An antibody Fv against a Bacillaceae chagasin domain protein

A lysine on one of the target's strands sits between the two antibody chains, with heavy-chain glutamates pairing with its charge and a light-chain phenylalanine alongside. The target is a proteinase inhibitor I42 chagasin domain-containing protein from Bacillaceae, possibly just one domain of it. All structures and binding effects here are predicted, not measured.

Target sequence: MFYYFSIPQEQPIPTVTTSAGLSLPVTEGSYCWKGPRSAECVDKVFTDPIEMGKQYEPTKVAPNQKVSVRFGQAPPQEMIIEQWVEDGYVKGIDFERDEVTAPTEKGLYFYYIKAQWKEGDGHYAFALEVK

Starting Fv: VH: QVQLKESGPGLVQPSQTLSLTCTVSGFSLTRYYVNWVRQATGRGLEWMGGVYSSTFEYYNSALKSRLTITRDTSKSQVFLKMHSLQSEDTATYYCARVVELYSPSSEYMDAWGQGTTVTVSS VL: DIQMTQSPASLSASLGETVTIECRASEDIFKRLAWYQQKPGKSPQLLIYNNKLLFTGVPSRFSGSGSGTQYSLKINSLQSEDVASYFCQHNDFNRYTFGGGTKLELK

In silico complex, binder last:
Amino acid sequence: MFYYFSIPQEQPIPTVTTSAGLSLPVTEGSYCWKGPRSAECVDKVFTDPIEMGKQYEPTKVAPNQKVSVRFGQAPPQEMIIEQWVEDGYVKGIDFERDEVTAPTEKGLYFYYIKAQWKEGDGHYAFALEVK
Amino acid sequence: QVQLKESGPGLVQPSQTLSLTCTVSGFSLTRYYVNWVRQATGRGLEWMGGVYSSTFEYYNSALKSRLTITRDTSKSQVFLKMHSLQSEDTATYYCARVVELYSPSSEYMDAWGQGTTVTVSS
Amino acid sequence: DIQMTQSPASLSASLGETVTIECRASEDIFKRLAWYQQKPGKSPQLLIYNNKLLFTGVPSRFSGSGSGTQYSLKINSLQSEDVASYFCQHNDFNRYTFGGGTKLELK
């Protein structure tokens, strides 16, 4: 058995943690994946990333707190993180080494992750409340 | 109402740099992304690239070495610059608004400009 | 890079006929496919997205189908305003690929 042939059967799920070590709930969106035995697409019913992020209570964080997004042994070839505020204002956010920085202004912030592998794609969301 | 309008020179010479502007109205560039697509006369559509933020820029691999796409969200404008023009760059150039869907995840261009024709003289 | 191949390159048909335009992908695109219509002298317009969903205002005589690498656009009961070029399009992580197009004309 070659360890480099362990391709996940389903999309990888990221671990999202604050710099204080708190794990955040992550909503899975739609994905398509070519696993070792079969390929499939799973469609989720969400209107937008804000609805996705509202599936769980937002995680309370301090202004400027760091939040990491990690896929462990299955890192994506490409990843985009969008920040959504209020009724759909969106911007791509810069990140380095799988980290994002929470905003300085108090409020609710929704994050949409788009990730690409050779085997397929994944879409995810989480929510922060800056207090 | 959503509108996009391309502007720029109609005639350029080989080896020069093309500069085009897409001016949008009826939507914000902070919410929606814009692609550039070109079409040579009597030929198909060729996606050129798009800008999503200062960090997220995507280009057709065949054009990447000479193509830069930028935007000014406060002026509602998207810009295209392409260096080293040749006769095969003669085309109609379109800008188009990208819409993202999330169930399932997909992207498509729901509004297009009228296009601007660029001729590269020989 | 995924390649999209359309056939036929051109097509002539009579009013009232049903026509089918084919689009083949070089690998499975998981139904992430759109169709665009470009009438003579006009810009492209979105016709169908996600393989089979009609864009707002598109008549129900248009339909899309397919899976895997093989997709089709069908026009039932062809009308004169359907004279256009048709393009399939796939996107993969903010990168877009068009098919070569099909020019539809009346006989």
């Amino acid at each position: 058995m070659f360890y480099y042939f362990s391709i996940p059967q389903e999309q990888p799920i990221p671990t999202v943690t604050t710099s204080a070590g708190l794990s955040l709930p992550v909503t899975e969106g739609s994905y398509c994946w070519k696993g070792p035995r079969s390929a499939e697409c799973v469609d989720k019913v969400f209107t937008d990333p804000i609805e996705m992020g509202k599936q769980y209570e937002p995680t309370k964080v301090a202004p400027n707190q760091k939040v990491s997004v990690r896929f462990g042994q299955a890192p994506p070839q490409e990843m985009i993180i969008e920040q959504w505020v209020e009724d759909g204002y969106v911007k791509g956010i810069d990140f380095e080494r799988d980290e994002v920085t929470a905003p300085t202004e108090k409020g609710l912030y929704f994050y949409y992750i788009k990730a690409q592998w050779k085997e397929g794609d994944g879409h995810y969301a989480f929510a922060l409340e800056v207090k | 109402q959503v509108q996009l309008k391309e502007s720029g020179p109609g005639l350029v010479q080989p080896s020069q740099t093309l500069s085009l502007t897409c001016t949008v109205s009826g939507f914000s560039l902070t919410r929606y992304y814009v692609n550039w697509v070109r079409q040579a006369t009597g030929r198909g559509l060729e996606w050129m690239g798009g800008v999503y933020s200062s960090t997220f820029e995507y280009y057709n691999s065949a054009l990447k070495s000479r193509l830069t796409i930028t935007r000014d969200t406060s002026k509602s404008q998207v810009f295209l610059k392409m260096h080293s023009l040749q006769s095969e760059d003669t085309a109609t150039y379109y800008c188009a608004r990208v819409v993202e869907l999330y169930s399932p995840s997909s992207e498509y261009m729901d509004a297009w400009g009228q296009g601007t024709t660029v001729t590269v003289s020989s | 890079d995924i390649q999209m191949t359309q056939s036929p390159a051109s097509l002539s048909a009579s009013l009232g006929e049903t026509v089918t335009i084919e689009c083949r992908a070089s690998e499975d695109i998981f139904k992430r496919l759109a169709w665009y219509q470009q009438k003579p002298g006009k810009s492209p317009q979105l016709l169908i997205y996600n393989n089979k969903l009609l864009f707002t205002g598109v008549p129900s005589r248009f339909s899309g189908s397919g899976s895997g690498t093989q997709y089709s656009l069908k026009i039932n009961s062809l009308q004169s305003e359907d004279v256009a070029s048709y393009f399939c399009q796939h996107n993969d992580f903010n990168r877009y690929t068009f098919g070569g197009g099909t020019k539809l004309e009346l006989k």

Numbering is sequential along each chain. Binder residues are marked VH or VL, and unmarked residues, such as that lysine, Lys114, are the target's.

Step 1 is VH Phe56Tyr + VL Phe30Leu + VL Phe93Val, and predicted binding weakens relative to the starting design. In CDR-H2, VH Tyr56 shifts from Ile80 and Gly92 to Phe95. In CDR-L1, VL Leu30 keeps Cys32 and Lys34 but trades Cys41 for Trp33. In CDR-L3, VL Phe93 covers Glu78 to Ile80 and Lys114 to Gln116, whereas valine loses Glu78, Met79 and Ala115, despite a new backbone hydrogen bond to Gln116. Reduced coverage may contribute, but the mutations cannot be separated here.

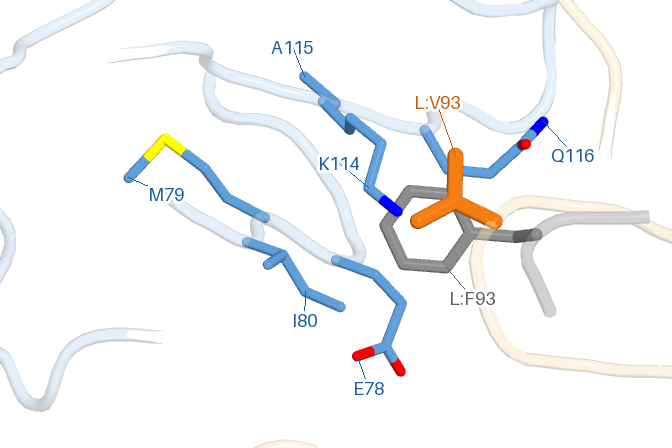
VL Phe93Val near Glu78, Ile80, Lys114 and Gln116, with the old side chain gray, the new one orange and target residues blue. The close-ups each come from a single predicted structure, whose polar contacts are dashed; only those that persist from model to model count as bonds in the text.

In terms of predicted binding, step 2, VH Thr55Arg + VH Ser105Val + VL Phe93Arg, is a setback. VH Arg55 and VH Val105 still touch Asp94 and His123 respectively, but lack the hydrogen bonds of the hydroxyls they replace. VL Arg93 puts a positive charge beside Lys114, whose salt bridge with VH Glu107 disappears. Repulsion is a plausible part of the cost.

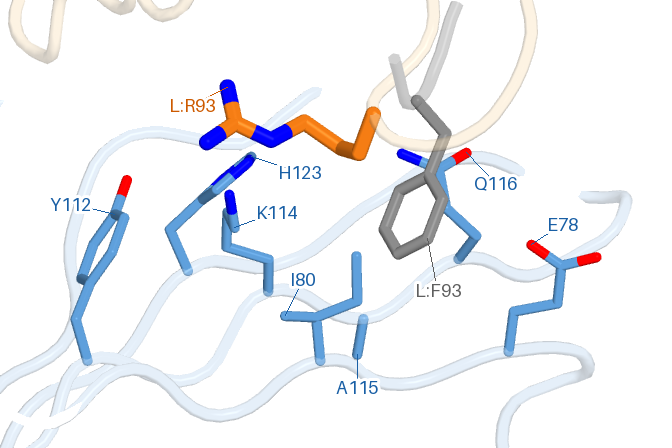
VL Phe93Arg with Glu78, Ile80, Lys114 and Gln116.

Were the binder to take on VL Phe93Val alone, as in step 3, the expected result would be a loss of binding. Valine reaches only Glu78 and Ile80, leaving the Lys114 to Gln116 strand. This isolates one mutation from step 1 and suggests that a broad ring spans the two strands better than a short, branched side chain.

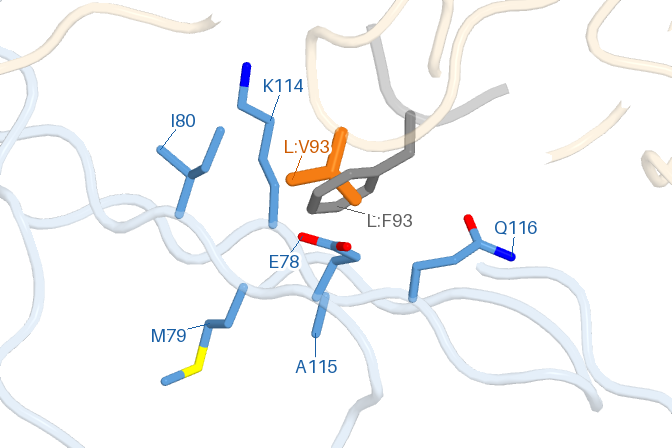
VL Phe93Val with Glu78 to Ile80 and Lys114 to Gln116.

For step 4, VH Ser53His + VH Pro104Tyr + VL Arg95Lys, the predicted binding verdict is worse. VH His53 extends the serine's contact with Gly92 to Val90 and Lys91, and VH Tyr104 stays against Asp43. VL Lys95 only grazes Glu78, where arginine forms a salt bridge, and VH Ser103 loses its hydrogen bond to the Lys44 backbone. These polar losses may outweigh the added surface.

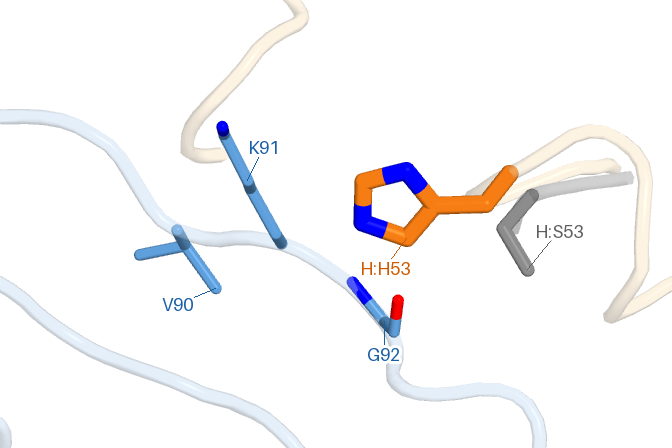
VH Ser53His beside Val90, Lys91 and Gly92.

Step 5 brings VH Tyr33Gly + VH Ser53Gly + VL Phe30Met, and computed binding drops. Removing the side chain of VH Tyr33 in CDR-H1 ends its hydrogen bond to Glu82, while VH Gly53 leaves Gly92 and just brushes Val90. VL Met30 preserves the ring's contacts with Cys32, Lys34 and Cys41. The glycines, which remove contacts and may loosen their loops, are the likelier cause.

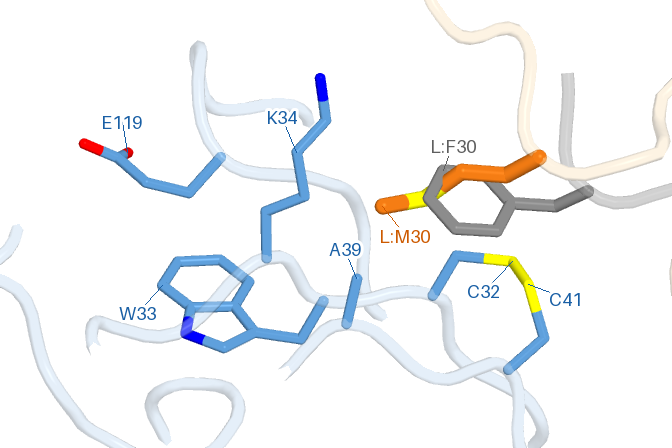
VL Phe30Met with Cys32, Trp33, Lys34 and Cys41.

As for predicted binding, step 6, VH Ser105Ala, is an improvement over the starting design. This CDR-H3 residue gives up its hydrogen bond to His123 but still rests against it, and VH Tyr102 gains a backbone hydrogen bond to Ser30. The hydroxyl appears dispensable, and a methyl group may let the loop settle better. The mutation is carried forward in the best design so far.

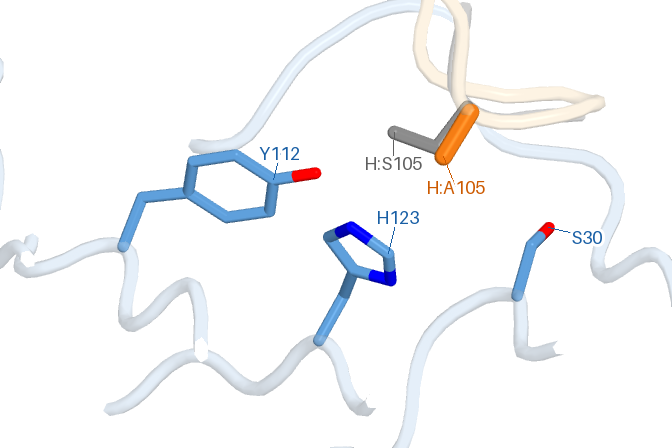
VH Ser105Ala with Ser30, Tyr112 and His123.

Were that design to take on VH Ser54Tyr + VH Thr55Glu + VH Tyr58Thr in step 7, predicted binding would fall. Beforehand, VH Ser53, VH Ser54 and VH Thr55 all hydrogen-bond to Asp94. Those bonds vanish as VH Tyr54 lies against Gly92 and VH Glu55 brings a like charge near the aspartate. VH Thr58 also loses the tyrosine's hydrogen bond to Glu78 and contact with Ile80. Small hydroxyl donors seem to suit Asp94 better.

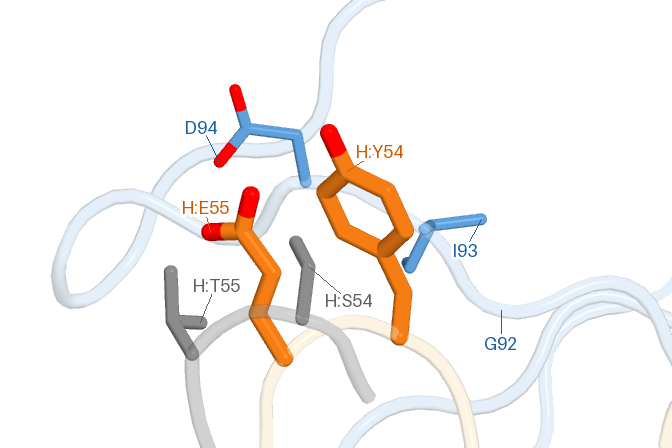
VH Ser54Tyr + VH Thr55Glu near Gly92, Ile93 and Asp94, with the old binder laid onto the new pose.

The predicted verdict on step 8, VH Ser106Ile + VL Phe30Met + VL Asn94Glu, is improved binding. VL Asn94 only skims Ile80 and Lys114, whereas glutamate rests against Ile80 and forms a salt bridge with Lys114. Flexible VL Met30 keeps Cys32, Lys34, Ala39 and Cys41 and adds Glu40. Neither residue at VH position 106 has steady target contact. The salt bridge is an appealing explanation, but no mutation is isolated. All three are carried forward.

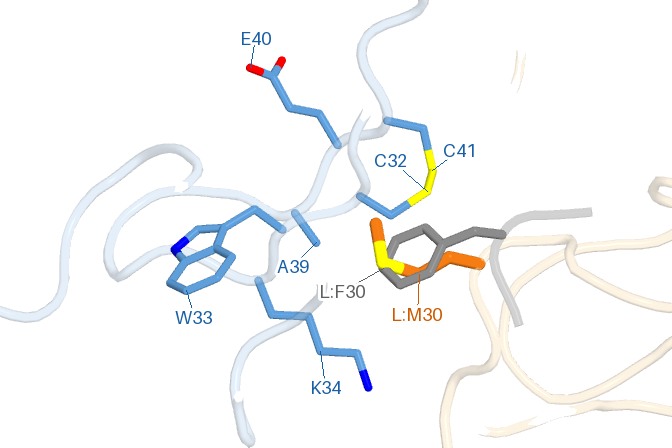
VL Phe30Met with Cys32, Lys34, Ala39, Glu40 and Cys41.

Step 9 introduces VH Tyr52Gly + VH Ser54Gly + VH Phe56Asn, and modelled binding is weaker than in the best design so far. VH Tyr52 and VH Phe56 both lose Ile80, the latter also losing Phe95, while VH Ser53 and VH position 54 no longer hydrogen-bond to Asp94. Glycine and asparagine probably cannot replace the aromatic cover over this hydrophobic patch.

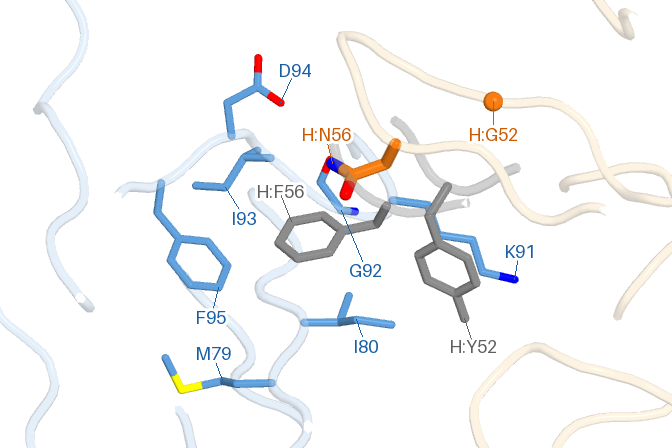
VH Phe56Asn + VH Tyr52Gly with Ile80, Asp94 and Phe95.

In terms of expected binding, step 10, VL Asn91Asp, is neither a clear gain nor a clear loss. This CDR-L3 position has no lasting target contact with either side chain, which may explain the tolerance, although VL Arg32 slips away from Cys32. The mutation is not retained.

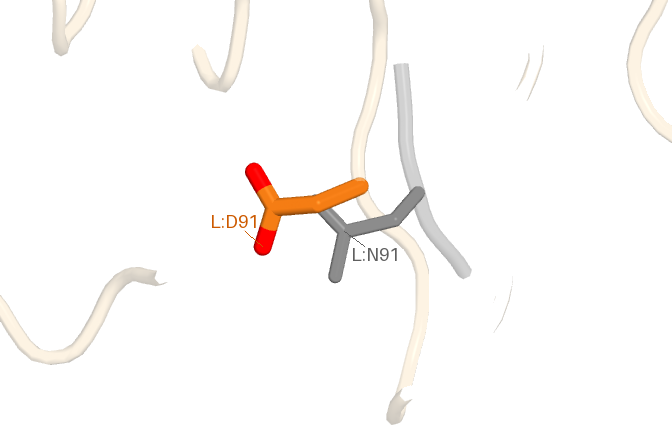
VL Asn91Asp, with no target residue close enough to be drawn.

With VL Arg95Pro, step 11, the binder would be expected to suffer a large loss of binding. The salt bridge to Glu78 goes, and proline makes no steady contact. VH Phe56 also leaves Ile80, and VH Thr30 and VH Arg31 lose Tyr89 and Gly88. Proline may distort CDR-L3 in addition to removing the charge. The lysine in step 4 also loses this bridge, suggesting that arginine's reach matters.

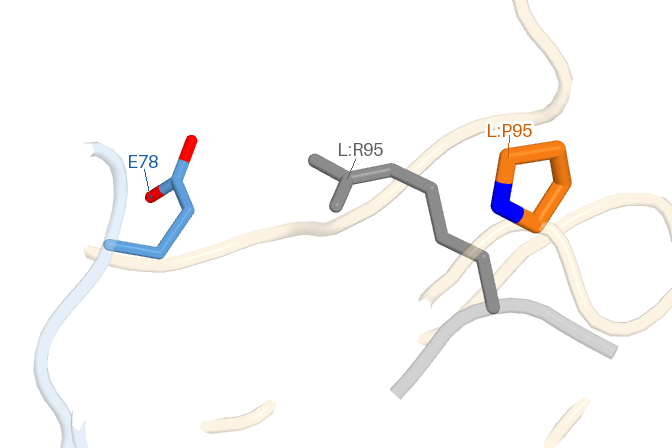
VL Arg95Pro with Glu78.

The computed verdict for step 12, VH Arg31Leu + VH Tyr102Leu + VH Ser103Asn, is much worse binding. The variant has no reliable predicted placement, so its contacts are unknown. Beforehand, VH Arg31 and VH Ser103 hydrogen-bond to the backbones of Gly88 and Lys44, and VH Tyr102 nestles among Asp48, Pro49, Trp84 and Tyr112. Losing that ring could remove an anchor, though any of the mutations may contribute.

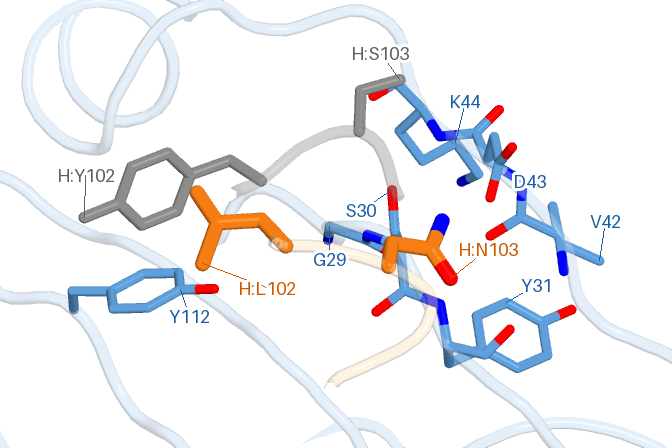
VH Tyr102Leu + VH Ser103Asn near Ser30, Lys44 and Tyr112, with the variant laid onto the earlier design's pose.

Step 13 combines VH Pro104Thr + VH Glu107His + VL Asp92Tyr, and predicted binding declines. VH Thr104 engages Ser30 more closely than proline and gains a backbone hydrogen bond to His123. However, VH His107 retains only a faint contact in place of the salt bridge to Lys114, and VL Tyr92 touches Gln116 without the aspartate's hydrogen bond. The lost acidic partners may count for more than the gains.

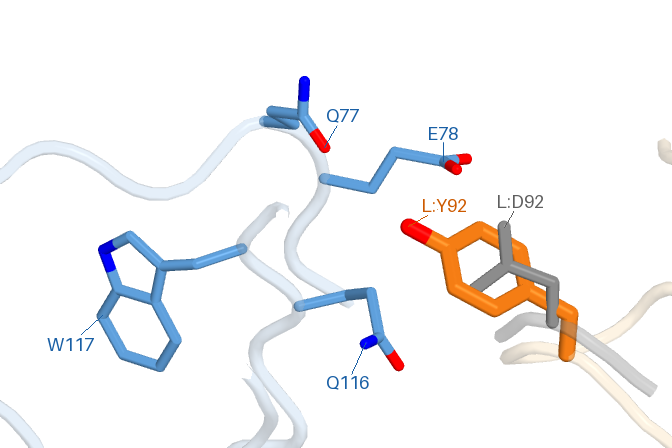
VL Asp92Tyr with Gln77, Glu78, Gln116 and Trp117.

For modelled binding, step 14, VH Glu100Lys, is a step backward from the best design so far. The glutamate in CDR-H3 pairs with Lys114 but sits near the like charge of Glu82. Lysine forms a salt bridge with Glu82 and gives up Lys114, while the hydrogen bonds from VH Tyr58 to Glu78 and VL Asp92 to Gln116 disappear. Pairing with Lys114 appears to be worth the nearby repulsion.

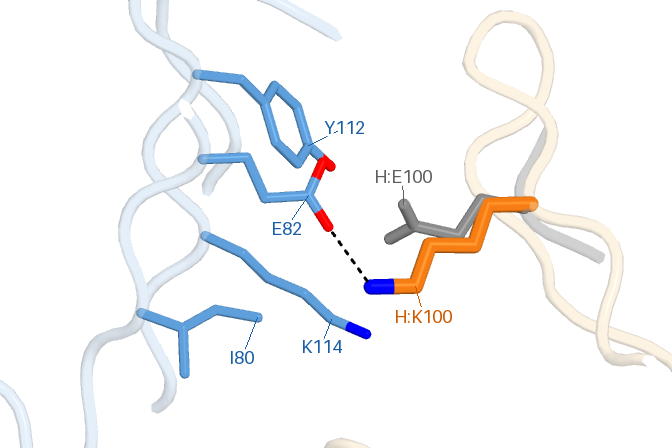
VH Glu100Lys with Ile80, Glu82, Tyr112 and Lys114.

The best design overall comes from step 8 and carries VH Ser105Ala + VH Ser106Ile + VL Phe30Met + VL Asn94Glu. It is predicted to bind far better than the starting design, with a confidently modelled interface.

Final Fv: VH: QVQLKESGPGLVQPSQTLSLTCTVSGFSLTRYYVNWVRQATGRGLEWMGGVYSSTFEYYNSALKSRLTITRDTSKSQVFLKMHSLQSEDTATYYCARVVELYSPAIEYMDAWGQGTTVTVSS VL: DIQMTQSPASLSASLGETVTIECRASEDIMKRLAWYQQKPGKSPQLLIYNNKLLFTGVPSRFSGSGSGTQYSLKINSLQSEDVASYFCQHNDFERYTFGGGTKLELK

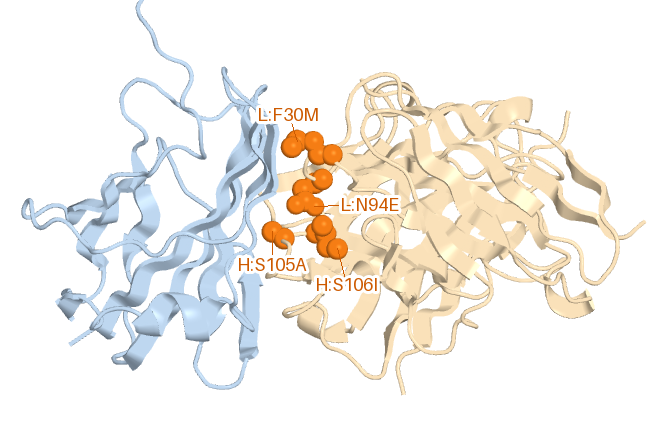
The final complex, with the target pale blue, the binder pale orange and side chains that differ from the start as orange spheres.

The predictions favor acidic side chains around Lys114, at VH 100, VH 107 and VL 94, and arginine at VL 95 facing Glu78. They favor phenylalanine at VL 93 across the two strands and a small alanine at VH 105 against His123. With less certainty, because the mutations come in groups, they favor aromatics at VH 52, 56 and 58 over Ile80, small hydroxyl residues at VH 53 to 55 around Asp94, and tyrosines at VH 33 toward Glu82 and VH 102 among Pro49, Trp84 and Tyr112. Methionine at VL 30 fits beside Cys32 and Cys41, though its own benefit is unresolved.

The same predictions argue against positive charge near Lys114, negative charge near Asp94, proline at VL 95, and trimming aromatic contacts down to valine or glycine.